The target is a metalloregulator of the ArsR/SmtB transcription factor family from the Bacillus cereus group: MSYIIQLIFHSRIQYGVGYMEWKKYERISRELRVFSHPVRISIIRELIRCEECSVTELCNILELSQSTISQHLWRLKSCNIVMSRRSENVRIYWACHAQVKQITAILMRG

The starting binder is an antibody Fv: VH: EVQLQESGPGLVKPGGSLSLSCAASGFTFSDYRMSWVRQTPERGLEWVAYIKKDGKSAYAPSTVKGRFTVSRDNAKNTLYLQMNSLTSEDTAVYYCAATNVIVGRHFDYWGQGTLVTVSS VL: DIQMTQSPASLSASVGDRVTITCRASENIENVLAWYQQKPGKSPKLLVYNADTLDEGVPSRFSGSGSGTDFSLTISSLQPEDFATYYCQHSWDDPYTFGSGTKLEIK

Residues are numbered sequentially along each chain. All structures and binding effects described here are computed predictions, and none has been measured.

The site on the target comprises helical residues Ile48, Arg49, Cys50, Ala98, Lys101, Gln102 and Ala105, loop residues Glu51 and Glu52, and strand residues Met83 to Arg86 and Trp94. In the starting model, the heavy chain covers the helices and the acidic loop and reaches Trp94, while the light chain lies against the strands. Each mutant is made from, and compared with, the best design so far, called the reference.

## Mutant 1: heavy-chain 102

Heavy-chain Ile102→Leu, in CDR-H3, improves predicted binding. Both side chains pack against target Ile48 and Lys101, but leucine contacts Ala105 in place of Gln102, and its backbone hydrogen bond shifts from target Lys101 to Gln102. Moving the branch one carbon farther from the backbone probably suits this helical surface better. Light-chain Asp94 also comes near the like-charged target Glu52. This mutant becomes the reference.

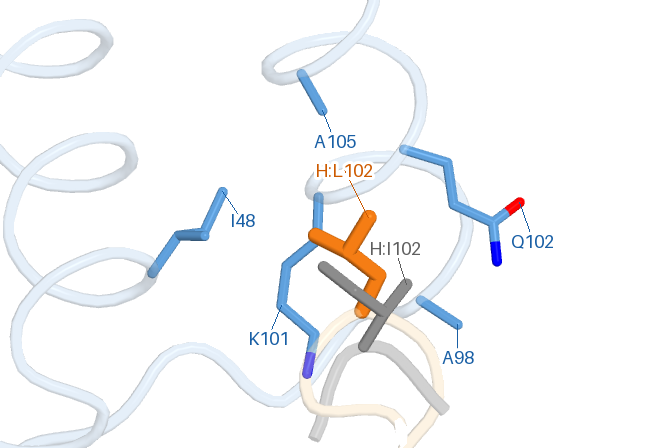
Heavy-chain Ile102→Leu beside target Ile48, Lys101, Gln102 and Ala105, with the old side chain gray, the new one orange and target residues blue. Only one of the repeated predictions is pictured each time, with dashes for its possible hydrogen bonds; only those that persist from model to model count as bonds in the text.

## Mutant 2: heavy-chain 100 and light-chain 92

Together, heavy-chain Asn100→Asp in CDR-H3 and light-chain Trp92→Phe in CDR-L3 are predicted to strengthen binding. Neither residue at position 100 makes a lasting contact with the target. Phenylalanine keeps the tryptophan's packing against target Arg85 and Trp94, though a hydrogen bond to the Arg85 backbone is lost. Nearby, light-chain Glu30 now rests on target Met83, and light-chain Asp94 forms a salt bridge with Arg85. The smaller ring may let the light chain settle more closely, but the gain cannot be assigned to either substitution alone. Both enter the reference.

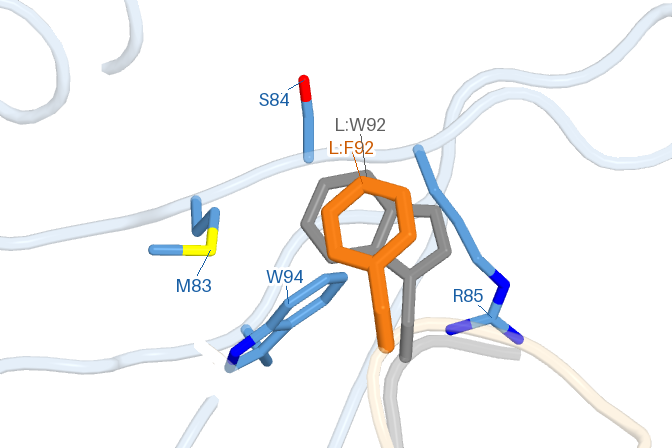
Light-chain Trp92→Phe with target Met83, Arg85 and Trp94.

## Mutant 3: heavy-chain 33

With heavy-chain Arg33→His in CDR-H1, predicted affinity falls sharply. Arginine forms a salt bridge with target Glu51, whereas the shorter, mostly neutral histidine offers a hydrogen bond and packing. Heavy-chain Tyr50 gains a hydrogen bond to Glu51 too, but heavy-chain Lys53 loses its contacts with Ile48 and Glu51. Neutral hydrogen bonds appear to be a poor replacement for the charge pair, and the reference keeps Arg33.

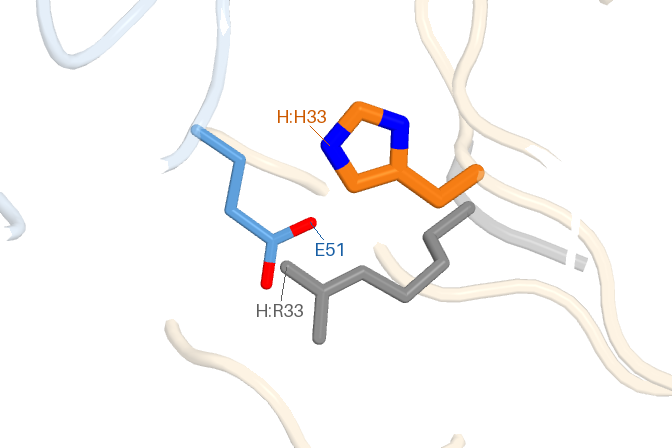
Heavy-chain Arg33→His next to target Glu51.

## Mutant 4: light-chain 92

Predicted binding is much weaker for light-chain Phe92→Leu. Leucine still touches target Trp94 but no longer packs against Arg85. Light-chain Asp94 loses its salt bridge to Arg85 and moves away from Glu52. A flat aromatic ring can lie along an arginine side chain, and it may hold Arg85 in place for the neighboring aspartate. Phe92 stays.

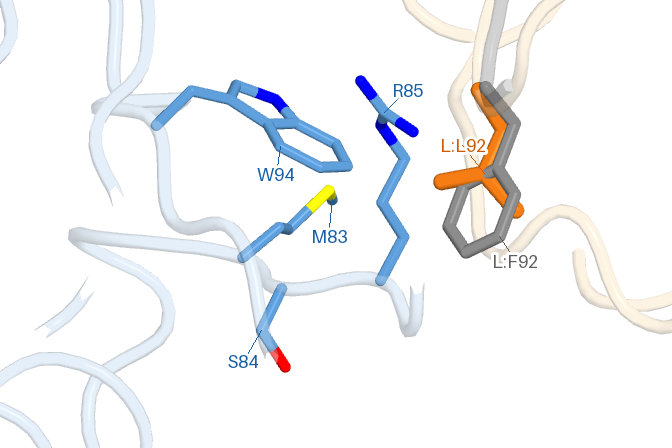
Light-chain Phe92→Leu with target Met83, Arg85 and Trp94.

## Mutant 5: heavy-chain 105

Heavy-chain Arg105→Gln, in CDR-H3, greatly reduces predicted binding. The arginine forms a salt bridge with target Glu52 and packs on Trp94, despite lying near the positive Arg85. The mutant cannot be placed on the target with confidence, so its contacts are unknown. Glutamine lacks both the charge and the reach of arginine, which plausibly explains the loss. The substitution is dropped.

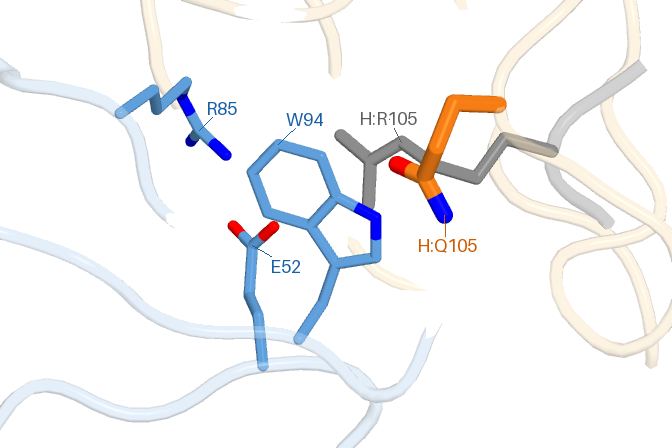
Heavy-chain Arg105→Gln among target Glu52, Arg85 and Trp94.

## Mutant 6: heavy-chain 33

Heavy-chain Arg33→Leu is predicted to weaken binding substantially. Leucine packs against target Glu51 but gives its carboxylate no polar partner. Here the salt bridge disappears without other contacts changing, which, together with the histidine result, suggests that the positive charge itself matters. The reference is retained.

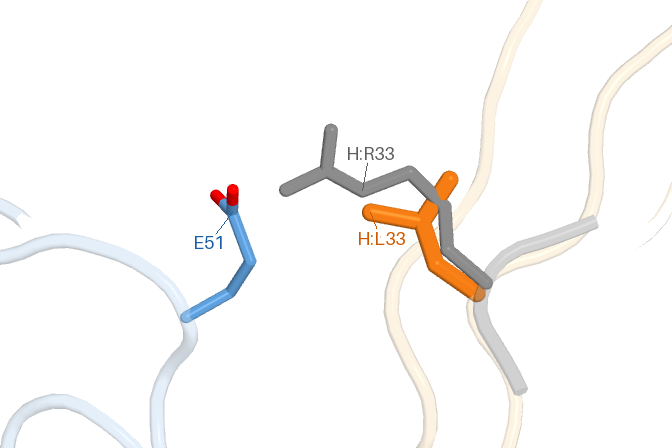
Heavy-chain Arg33→Leu beside target Glu51.

## Mutant 7: heavy-chain 53

For heavy-chain Lys53→Glu in CDR-H2, predicted affinity falls steeply. Lysine donates a hydrogen bond to the backbone of target Ile48, packs against Arg49 and Glu51, and bonds to Glu51 through its own backbone. Glutamate keeps only the packing on Glu51 and brings a negative charge close to it, so repulsion is a likely cause. The salt bridge from light-chain Asp94 to target Arg85 is also lost. This mutant is set aside.

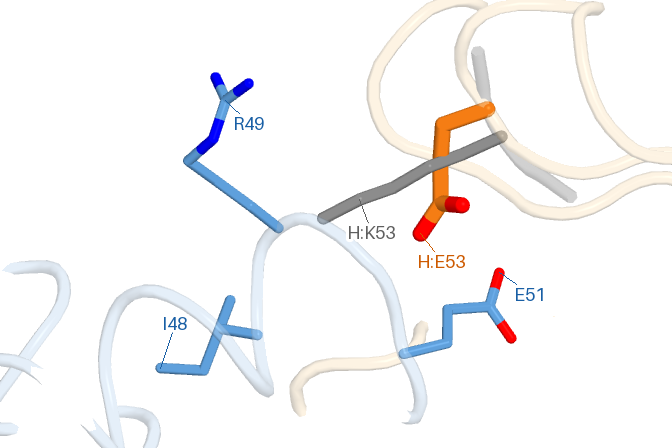
Heavy-chain Lys53→Glu with target Ile48, Arg49 and Glu51.

## Mutant 8: light-chain 92

Light-chain Phe92→Val leaves predicted binding far weaker. Like leucine, valine contacts target Trp94 but misses Arg85, and the light-chain Asp94 salt bridge again disappears. The shared pattern suggests that hydrophobicity alone is insufficient, and that spanning both target residues takes an aromatic ring. The reference keeps phenylalanine.

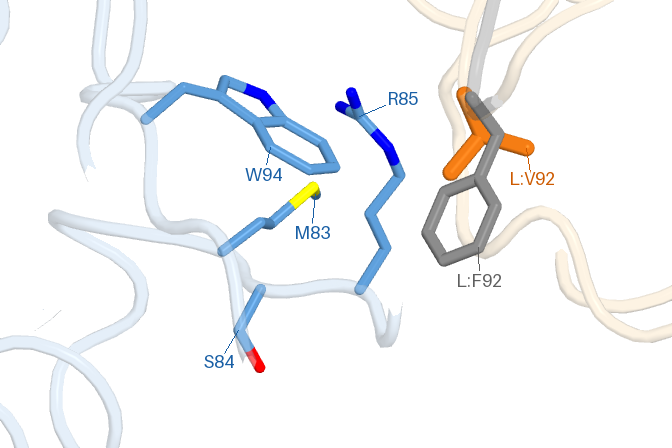
Light-chain Phe92→Val with target Met83, Arg85 and Trp94.

## Mutant 9: heavy-chain 101

Predicted binding is essentially unchanged by heavy-chain Val101→Phe in CDR-H3. Either residue packs on target Glu51 and makes a backbone hydrogen bond to target Lys101. There seems to be room for the ring, but it finds no new partner. Val101 remains.

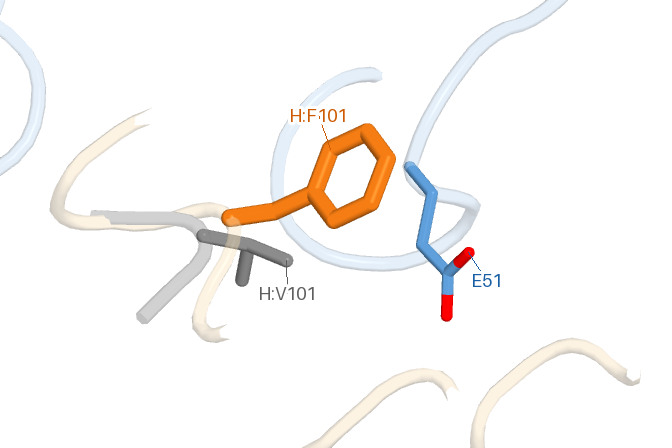
Heavy-chain Val101→Phe next to target Glu51.

## Mutant 10: heavy-chain 53

Predicted affinity rises with heavy-chain Lys53→Met. Methionine gives up the hydrogen bond to the target Ile48 backbone, yet preserves the packing on Arg49 and Glu51 and the backbone hydrogen bond to Glu51. The bond from the heavy-chain Leu102 backbone to target Gln102, which comes and goes between models, is present here. The useful part of lysine may be its long, flexible chain, which methionine supplies without a charge to strip of water or place near Arg49. This mutant is the new reference.

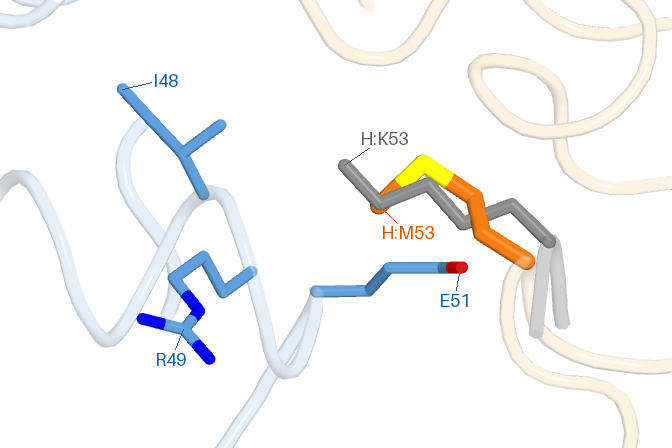
Heavy-chain Lys53→Met with target Ile48, Arg49 and Glu51.

## Mutant 11: heavy-chain 102

Heavy-chain Leu102→Trp reduces predicted binding by a large margin. Tryptophan touches the same target residues, Ile48, Lys101 and Ala105, but the backbone hydrogen bond to Gln102 is missing. The bulky indole may push the loop off the helix, although the contacts alone do not fully explain so large a loss. Leu102 is kept.

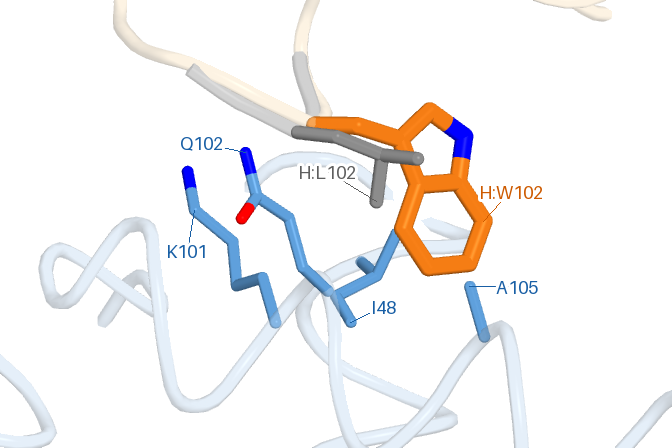
Heavy-chain Leu102→Trp against target Ile48, Lys101, Gln102 and Ala105.

## Mutant 12: light-chain 93

Light-chain Asp93→Asn, in CDR-L3, leaves predicted binding about the same. Asparagine still packs on target Arg85 but cannot form the aspartate's salt bridge. That bridge seems dispensable, perhaps because light-chain Asp94 already pairs with the same arginine. With nothing gained, the reference keeps Asp93.

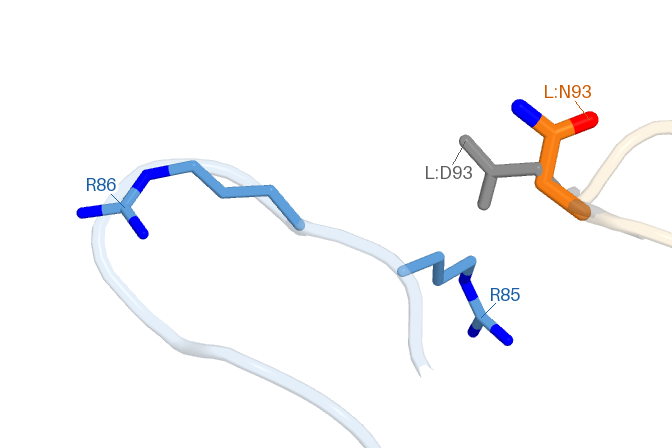
Light-chain Asp93→Asn near target Arg85 and Arg86.

## Mutant 13: heavy-chain 102

The reversion heavy-chain Leu102→Ile is predicted to weaken binding. The starting contacts return: packing moves from target Ala105 to Gln102, and the backbone hydrogen bond goes back to Lys101. The preference for leucine thus holds in two backgrounds, and since the residues are isomers, it points to shape rather than size. The reference stands.

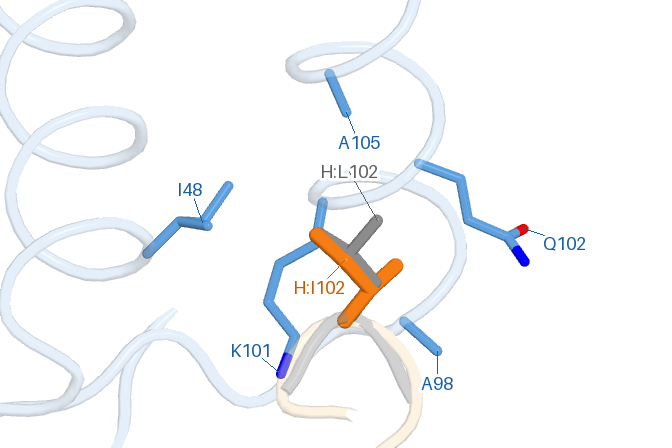
Heavy-chain Leu102→Ile with target Ile48, Lys101, Gln102 and Ala105.

## Mutant 14: heavy-chain 53

With heavy-chain Met53→Asp, predicted binding is greatly reduced. Aspartate only grazes target Arg49 and loses contact with Glu51. Hydrogen bonds from heavy-chain Lys52 to the target Glu52 backbone and from heavy-chain Leu102 to Gln102 also vanish. Aspartate is probably too short to pack here and, like glutamate, poorly suited to the acidic loop. Met53 stays.

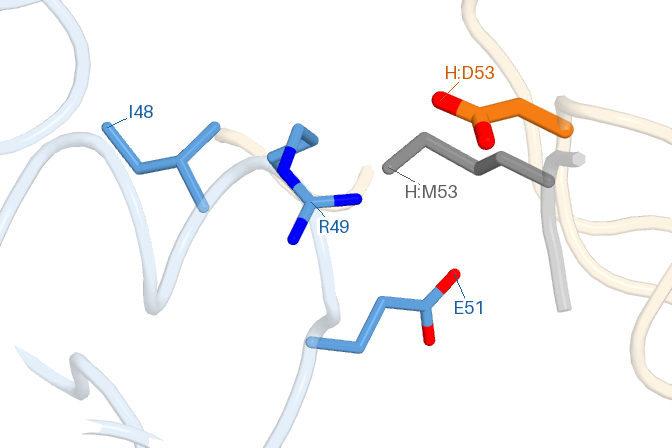
Heavy-chain Met53→Asp with target Ile48, Arg49 and Glu51.

## Mutant 15: heavy-chain 105

Heavy-chain Arg105→Tyr weakens predicted binding. Tyrosine retains the packing on target Trp94 and adds a hydrogen bond to the Ala95 backbone, but the Glu52 salt bridge is gone, as is the bond from heavy-chain Lys52 to the Glu52 backbone. The penalty is smaller than with glutamine, suggesting that a ring can take over the packing role of arginine but not its charge pairing. Arg105 is retained.

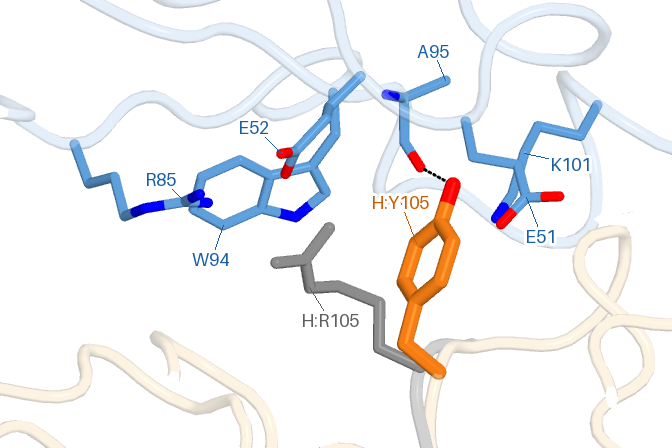
Heavy-chain Arg105→Tyr among target Glu52, Arg85, Trp94 and Ala95.

## The resulting design

The best design is mutant 10, carrying heavy-chain Lys53→Met, Asn100→Asp and Ile102→Leu and light-chain Trp92→Phe. Its predicted binding is much stronger than that of the starting Fv, and its interface is modelled with confidence.

Its sequences are: VH: EVQLQESGPGLVKPGGSLSLSCAASGFTFSDYRMSWVRQTPERGLEWVAYIKMDGKSAYAPSTVKGRFTVSRDNAKNTLYLQMNSLTSEDTAVYYCAATDVLVGRHFDYWGQGTLVTVSS VL: DIQMTQSPASLSASVGDRVTITCRASENIENVLAWYQQKPGKSPKLLVYNADTLDEGVPSRFSGSGSGTDFSLTISSLQPEDFATYYCQHSFDDPYTFGSGTKLEIK

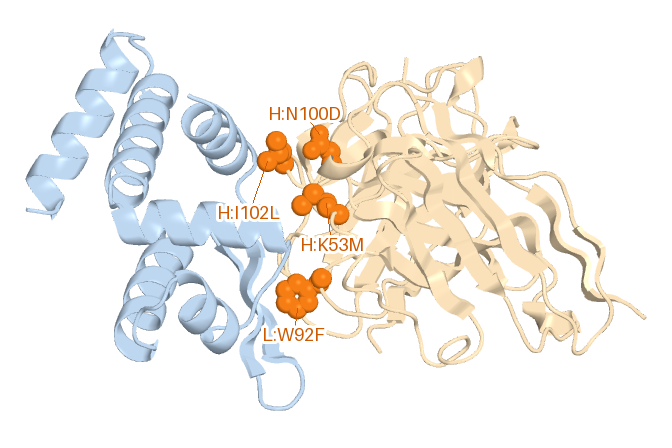
The whole final complex, with the target pale blue, the binder pale orange and side chains that differ from the start as orange spheres.

## What the target wants

The predictions favor positive partners for the target's acidic loop, with heavy-chain Arg33 pairing with Glu51 and heavy-chain Arg105 pairing with Glu52 while packing on Trp94. Beside them, heavy-chain 53 does best with a long, neutral side chain such as methionine lying across Arg49 and Glu51.

The helical patch of Ile48, Lys101 and Ala105 favors leucine at heavy-chain 102. The strand surface favors an aromatic ring at light-chain 92, where phenylalanine covers Met83, Arg85 and Trp94 in the final model. Heavy-chain 101 tolerates phenylalanine and light-chain 93 tolerates asparagine, with no predicted gain from either.

The predictions argue against neutralizing either heavy-chain arginine, placing an acid at heavy-chain 53, using isoleucine or a bulky tryptophan at heavy-chain 102, and exchanging the ring at light-chain 92 for an aliphatic side chain.